Researcher: The target is the tRNA-binding domain of the phenylalanine--tRNA ligase beta subunit from Mesoplasma florum.

Target sequence: SKLNTKLVIGHIEESDPIEGTKLKKTKTRIGENKYATILSTSRNIEEDKFAIVALPGAKLANGLELENREILGILSEGMFCGFNEIGLPNSVLTEDEQQDVYYIDSIYKNMDEMVGREIS

Starting minibinder: MNSEEIIRRIEEALKKMSPEEIPEFIRLYESIDLTDEEKRRLKHLAIRYWLAKAFGLPPPPEEQ

Backbone model:
């Protein structure tokens, strides 16, 4: 199956919990000197990981159309994709895998150089 | 055969599969006599190959 354009490889450089919520605020590199603030409730958000980032305008394999969202006064400029968003069927996923962020760490020798590459 | 050999044979099979075949193959991991950690490792390996093939990316490096 095909995924929409506007999916890029991103590097989560910083992640900080927002006190009193289940949200984490991340600083995620999505290109050469290009960063996005991405808010996530995913339990497996982790610094120094490489994820698939859906940018505003992306149409995901699960039917979601991504928009910028403001949460608690913070503009979230993307979304970390899990297995569902990249098009794997639920029949091969545990419930956790259906909800967790997929990390593509170590796929290629130069992961830092892959940041910002569209993967659609 | 031991688990490392099973994993290597699966990776060789994955290299030859189309992206349409890989999700079905992942289901077969449920039947393999491996630890949960080894099964998770195999699933992630299969997903790497699937992603590369489905999106026309370079093949992933071989699993270590």
């Amino acid at each position: 199956s095909k995924l929409n354009t506007k999916l890029v490889i991103g590097h989560i450089e910083e992640s900080d919990p927002i006190e009193g919520t289940k949200l984490k605020k991340t600083k995620t590199r999505i290109g050469e000197n290009k960063y996005a603030t991405i808010l996530s409730t995913s339990r497996n958000i982790e610094e120094d990981k490489f994820a698939i980032v859906a940018l505003p305008g992306a149409k995901l394999a699960n039917g979601l159309e991504l928009e910028n969202r403001e949460i608690l006064g913070i503009l979230s400029e993307g979304m970390f994709c899990g297995f569902n968003e990249i098009g794997l069927p639920n029949s091969v996923l545990t419930e956790d895998e259906q909800q967790d962020v997929y990390y593509i760490d170590s796929i290629y020798k130069n992961m830092d150089e892959m940041v910002g590459r569209e993967i659609s | 055969m031991n688990s490392e050999e099973i994993i290597r044979r699966i990776e060789e099979a994955l290299k030859k599969m189309s992206p349409e075949e890989i999700p079905e193959f992942i289901r077969l991991y449920e039947s393999i006599d491996l630890t949960d950690e080894e099964k998770r490792r195999l699933k992630h390996l299969a997903i790497r190959y699937w992603l590369a093939k489905a999106f026309g990316l370079p093949p992933p490096p071989e699993e270590q």

Modeller: All structures and binding outcomes here are predicted, not measured.

Researcher: How does predicted affinity change with K43F in the binder?

Modeller: It rises sharply, and this design becomes the reference. On helix 3, the lysine forms a salt bridge with target E97 and a hydrogen bond to the V92 backbone. Phenylalanine instead packs against target F83, P89, N90, V92 and L93, while binder R40 takes over the salt bridge. The ring probably suits this largely nonpolar patch better than a charged chain.

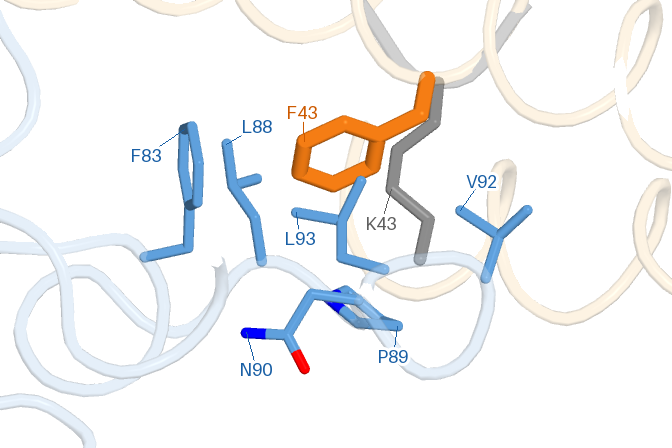
K43F near target F83, P89, V92 and L93, with the old binder laid onto the new pose, the old side chain gray, the new one orange and target residues blue. Throughout, dashed lines are the polar contacts of just the one model drawn; the text counts only contacts that most of the models share.

Researcher: Is I26V/F55Y better, worse or a tie?

Modeller: Worse, by prediction. Position 26, on binder helix 2, still touches target P89. On helix 3, tyrosine gains a hydrogen bond to the target's L7 backbone but gives up the packing F55 has with L7 and V8. A hydroxyl may fit poorly among these nonpolar residues, though either edit could be responsible.

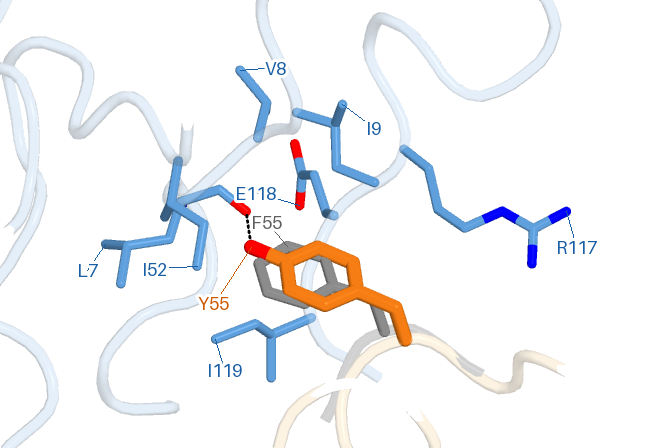
F55Y among target L7, V8, I9, I52 and I119.

Researcher: Quick check on Y29I: gain, loss or wash?

Modeller: A predicted wash, so the reference stays. Neither side chain at this helix 2 position keeps a consistent contact with the target, which may be why the swap matters little.

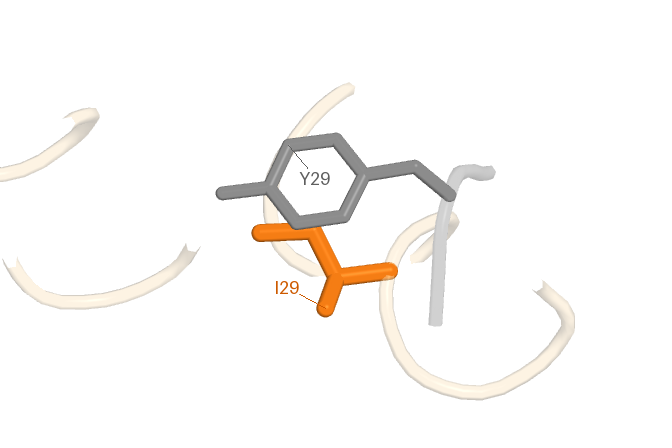
Y29I, with the old binder laid onto the new pose and no target residue near enough to draw.

Researcher: Briefly, what does E30P do to binding?

Modeller: It has no clear predicted effect and is not kept. The glutamate on helix 2 only grazes target P89 and S91, and proline makes no lasting contact. Proline often disrupts helices, but seems tolerated here.

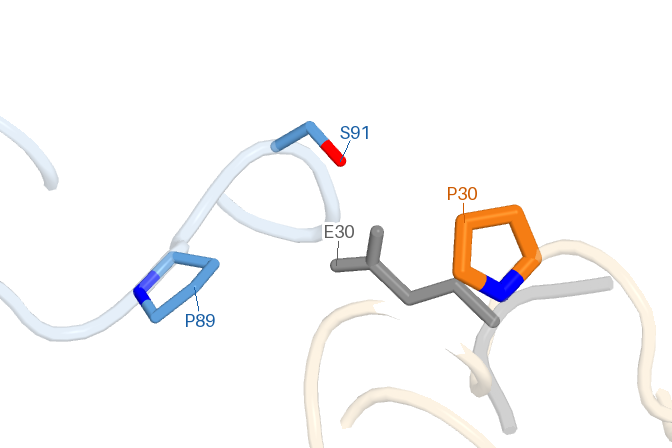
E30P beside target P89 and S91.

Researcher: What happens to predicted affinity with W50F?

Modeller: It falls steeply. From helix 3, tryptophan reaches target I52, I86, L88 and I119, whereas phenylalanine keeps only I86 and L88. Binder L51 and F55 also lose some packing. The larger double ring appears necessary to span this hydrophobic surface.

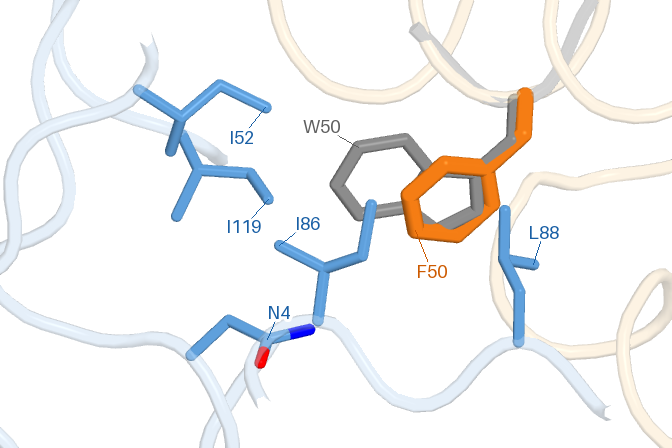
W50F with target I52, I86, L88 and I119.

Researcher: How would you tag E30A/A52F: better, worse or tie?

Modeller: Much worse in the prediction. A30 loses the glutamate's faint contacts, and position 52 on helix 3 only brushes target Y108 with either side chain. Binder R48 trades packing against target I107 for a salt bridge with D105. These shifts do not explain so large a drop or single out either edit.

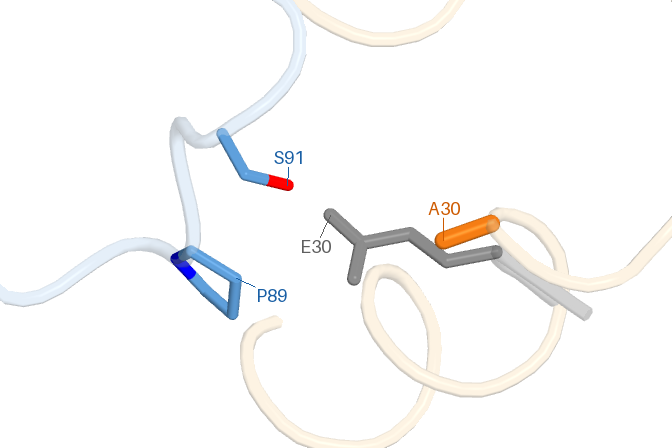
E30A beside target P89 and S91.

Researcher: Gain, loss or wash for E30P/H44Y?

Modeller: A predicted gain, and both edits join K43F in the reference. P30 now rests against target V92. On helix 3, histidine hardly reaches target L93, while tyrosine packs against F83 and L93 and hydrogen-bonds to E97. Since E30P alone ties, H44Y is the likely source, at least alongside the proline. Its ring can cover nonpolar surface while its hydroxyl meets the carboxylate.

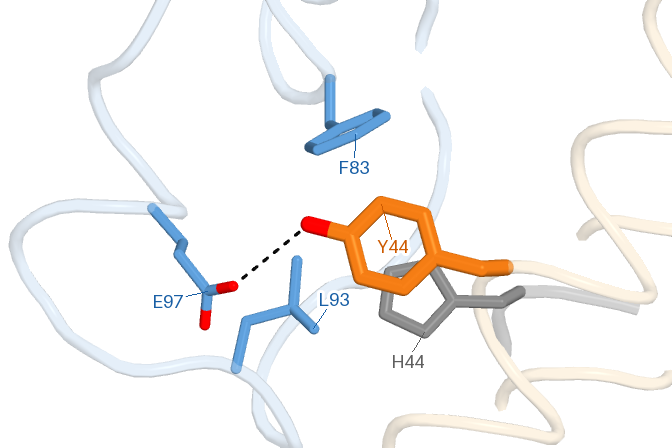
H44Y with target F83, L93 and E97.

Researcher: What about A52L/K53D and binding?

Modeller: The pair is predicted to impair it badly. L52 exchanges alanine's glancing contact with target Y108 for packing against I107, and position 53 only skims target S120 before and after. Over on helix 2, binder P23 loses target L88, and I26 and R27 lose target P89. Added bulk or the reversed charge may shift the helices, but their effects cannot be separated.

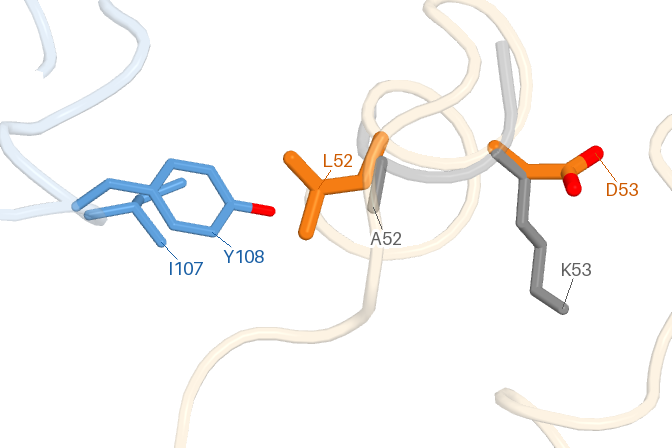
A52L/K53D near target I107 and Y108.

Researcher: Describe the change in predicted affinity from P23R.

Modeller: It holds steady, so the reference keeps P23. On helix 2, arginine retains the proline's contact with target L88 and adds hydrogen bonds to the backbone of I86 and G87. Other helix 2 residues lose packing with target P89 and V92, which may cancel the benefit.

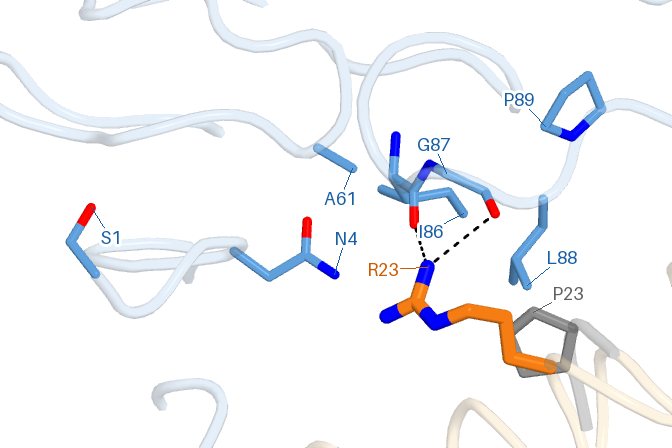
P23R near target I86, G87, L88 and P89.

Researcher: Better, worse or tie for P19F/K39M?

Modeller: Worse, as modelled. On helix 2, F19 reaches target I119 and S120, where proline has no stable contact. On helix 3, M39 loses the lysine's packing against target V92. Binder Y44 also loses target F83, and the loop after helix 3 loses packing with target R117 and Y108 while gaining M111. The losses may outweigh the gains, though neither edit is isolated.

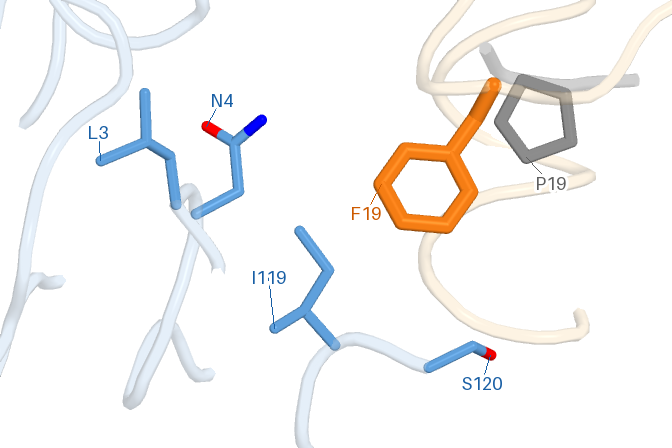
P19F near target L3, N4, I119 and S120.

Researcher: Is F55W a gain, a loss or a wash?

Modeller: A large predicted loss. Phenylalanine lies among target L7, V8, I9, I52, R117, E118 and I119, with its backbone hydrogen-bonded to R117. Tryptophan keeps only I52, E118 and I119, and binder W50 and L51 both lose target I52. The larger ring probably fits this pocket less well.

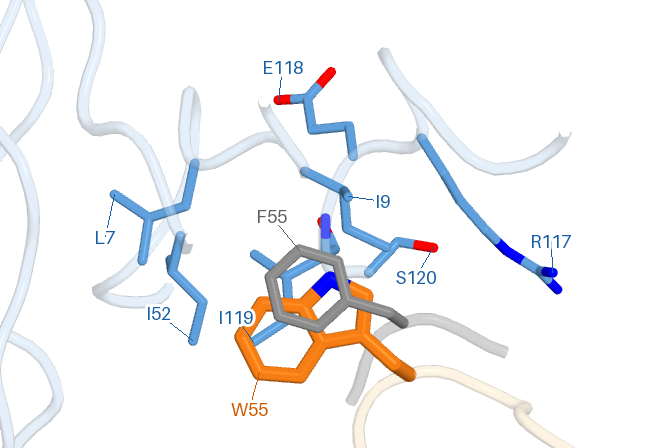
F55W among target L7, I9, I52, E118 and I119.

Researcher: In short, how does W50Y affect binding?

Modeller: It is expected to weaken it greatly. Tyrosine hydrogen-bonds to the target's I86 backbone and still touches L88, but lacks tryptophan's packing against I52, I86 and I119. A polar bond seems a poor substitute for broad hydrophobic coverage.

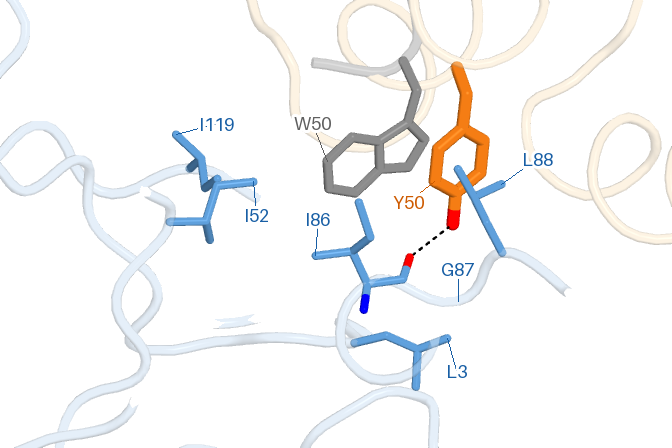
W50Y with target I52, I86, L88 and I119.

Researcher: Where does predicted affinity go with F43W/P58A?

Modeller: Far down. W43 keeps the phenylalanine's partners and adds packing and a hydrogen bond at target P89, but binder P30 and K39 lose target V92, and binder Y44 loses F83. In the loop, A58 keeps the backbone hydrogen bond to target Y108 without proline's packing. Crowding at 43, lost contact at 58 or both could be the cause.

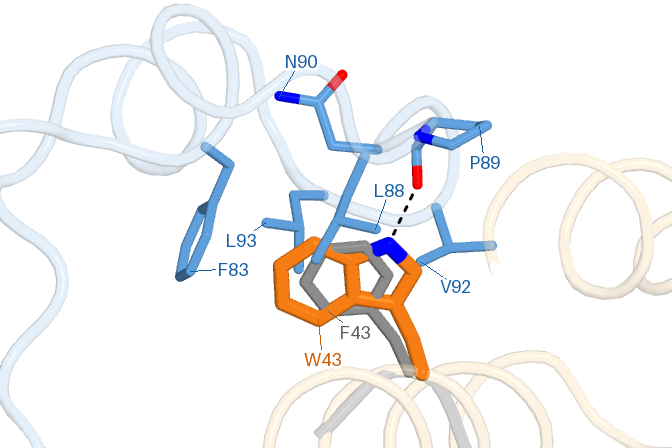
F43W near target F83, P89, N90, V92 and L93.

Researcher: Which tag fits R27K/Y29S: better, worse or tie?

Modeller: A predicted tie, and neither edit is kept. On helix 2, lysine preserves both arginine's positive charge and its packing against target P89. Serine gives up only the tyrosine's marginal contact with target V92, so there seems little to lose.

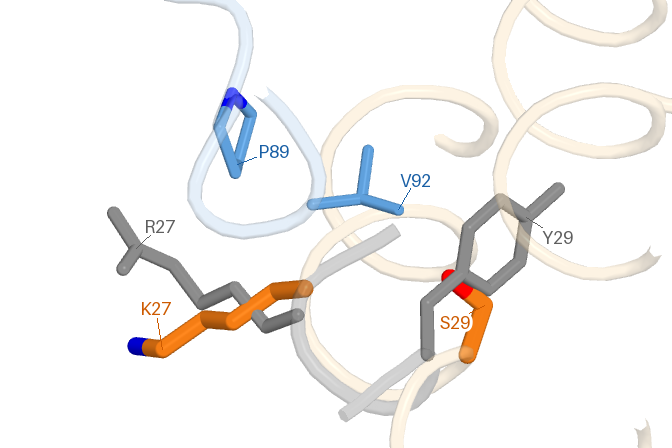
R27K/Y29S beside target P89 and V92.

Researcher: Quick check on F55N: gain, loss or wash?

Modeller: A heavy predicted loss. The binder can no longer be placed reliably on the target, so its new contacts are unknown. A small polar amide presumably cannot replace the phenyl ring among target L7, I9, I52 and I119.

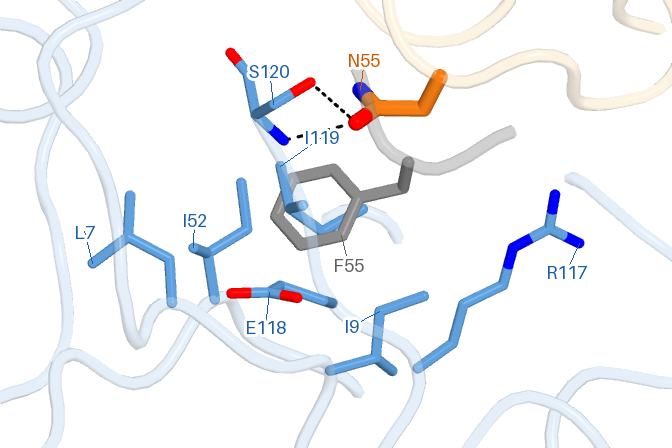
F55N with target L7, I9, I52, R117 and I119.

Researcher: And the effect of W50I/G56E on binding?

Modeller: Severe impairment is predicted. Isoleucine loses the tryptophan's packing and just grazes target L88. In the loop, E56 keeps glycine's backbone hydrogen bond to target R117 and adds packing and a hydrogen bond with S120. The other substitutions at 50 make W50I a plausible cause, but G56E may contribute.

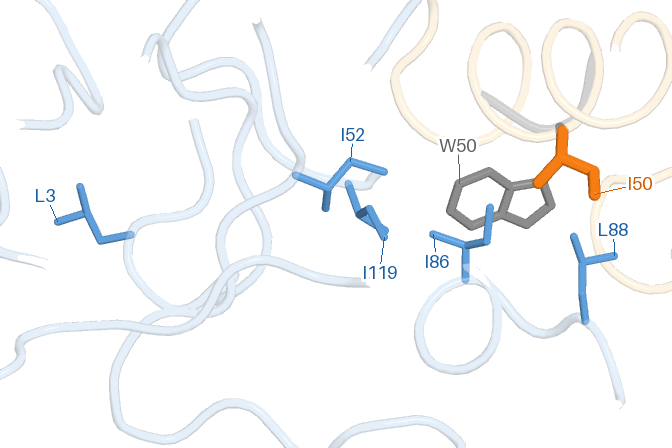
W50I with target I52, I86, L88 and I119.

Researcher: How does predicted affinity respond to I47V?

Modeller: It rises, and I47V enters the reference. On helix 3, valine touches the same target residues as isoleucine: F83, L88 and Y102. Binder P23 gains target P89, while binder K39 loses V92. The smaller side chain may settle more comfortably, but the contacts do not explain the improvement.

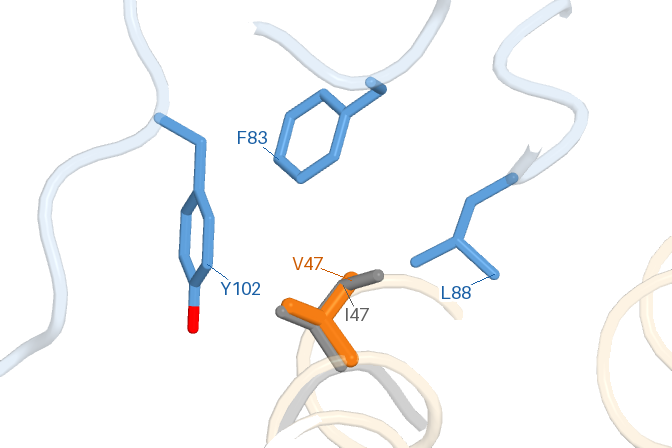
I47V with target F83, L88 and Y102.

Researcher: With V47 in place, is F55W better, worse or a tie?

Modeller: It is predicted to be worse. This time tryptophan keeps the phenylalanine's contacts, but its neighbours give way. Binder L51 loses target I52, G56 loses its backbone hydrogen bond to target R117, and P58 loses packing with target Y108. The pocket seems to admit the extra bulk only at a cost nearby.

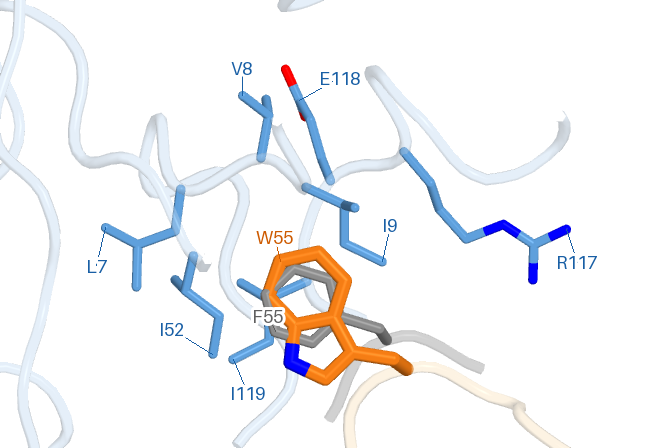
F55W among target L7, V8, I9, I52 and R117.

Researcher: Briefly, what does L51F/F55E do to binding?

Modeller: It is predicted to impair it greatly, leaving no dependable bound arrangement. In the reference, L51 on helix 3 packs against target I52 and I104, and F55 fills its hydrophobic pocket. Burying a glutamate there would probably be costly, and F51 might crowd its site, but this design cannot distinguish the two.

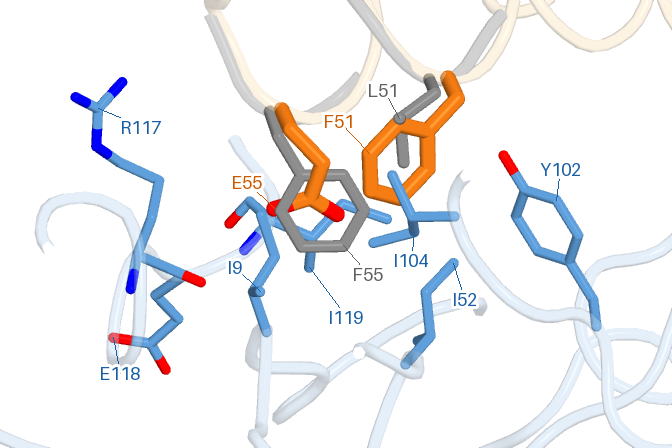
L51F/F55E laid onto the earlier design's pose, near target I9, I52, Y102, I104 and I119.

Researcher: Which design is best overall?

Modeller: The one carrying E30P/K43F/H44Y/I47V, which has a confidently modelled interface and is predicted to bind far better than the start.

Its sequence: MNSEEIIRRIEEALKKMSPEEIPEFIRLYPSIDLTDEEKRRLFYLAVRYWLAKAFGLPPPPEEQ

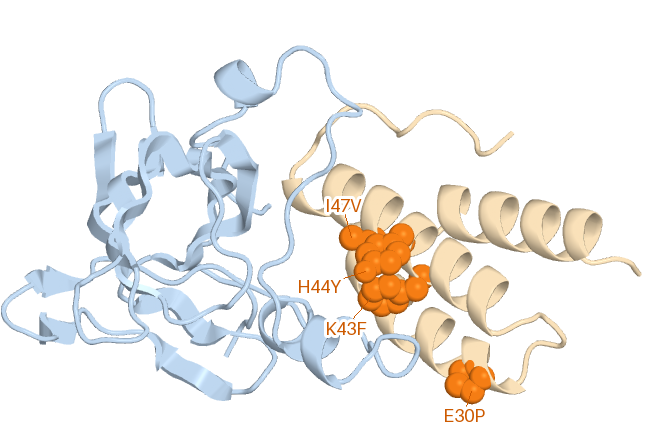
The whole final complex, with the target pale blue, the binder pale orange and side chains that differ from the start as orange spheres.

Researcher: What does this target want from a binder?

Modeller: The predictions favor a closely fitted hydrophobic face on binder helix 3. At one end, phenylalanine at 43 and tyrosine at 44 cover the target patch around F83 and L93, with binder R40 pairing with target E97. In the middle, valine does better than isoleucine at 47, tryptophan at 50 spans target I52, I86, L88 and I119, and leucine at 51 meets I52 and I104. At the other end, phenylalanine at 55 suits the target pocket lined by L7, I9, I52 and I119. Binder R48 adds a salt bridge to target D105, and the loop after the helix makes backbone hydrogen bonds to target R117 and Y108.

The predictions disfavor smaller side chains at binder position 50 and larger or more polar ones at 55, even when a hydrogen bond is gained. Paired edits that enlarge 52, or put tryptophan at 43, also fare poorly, though the cause is unresolved. Helix 2 is more forgiving, accepting some changes at 23, 27, 29 and 30 with little predicted effect.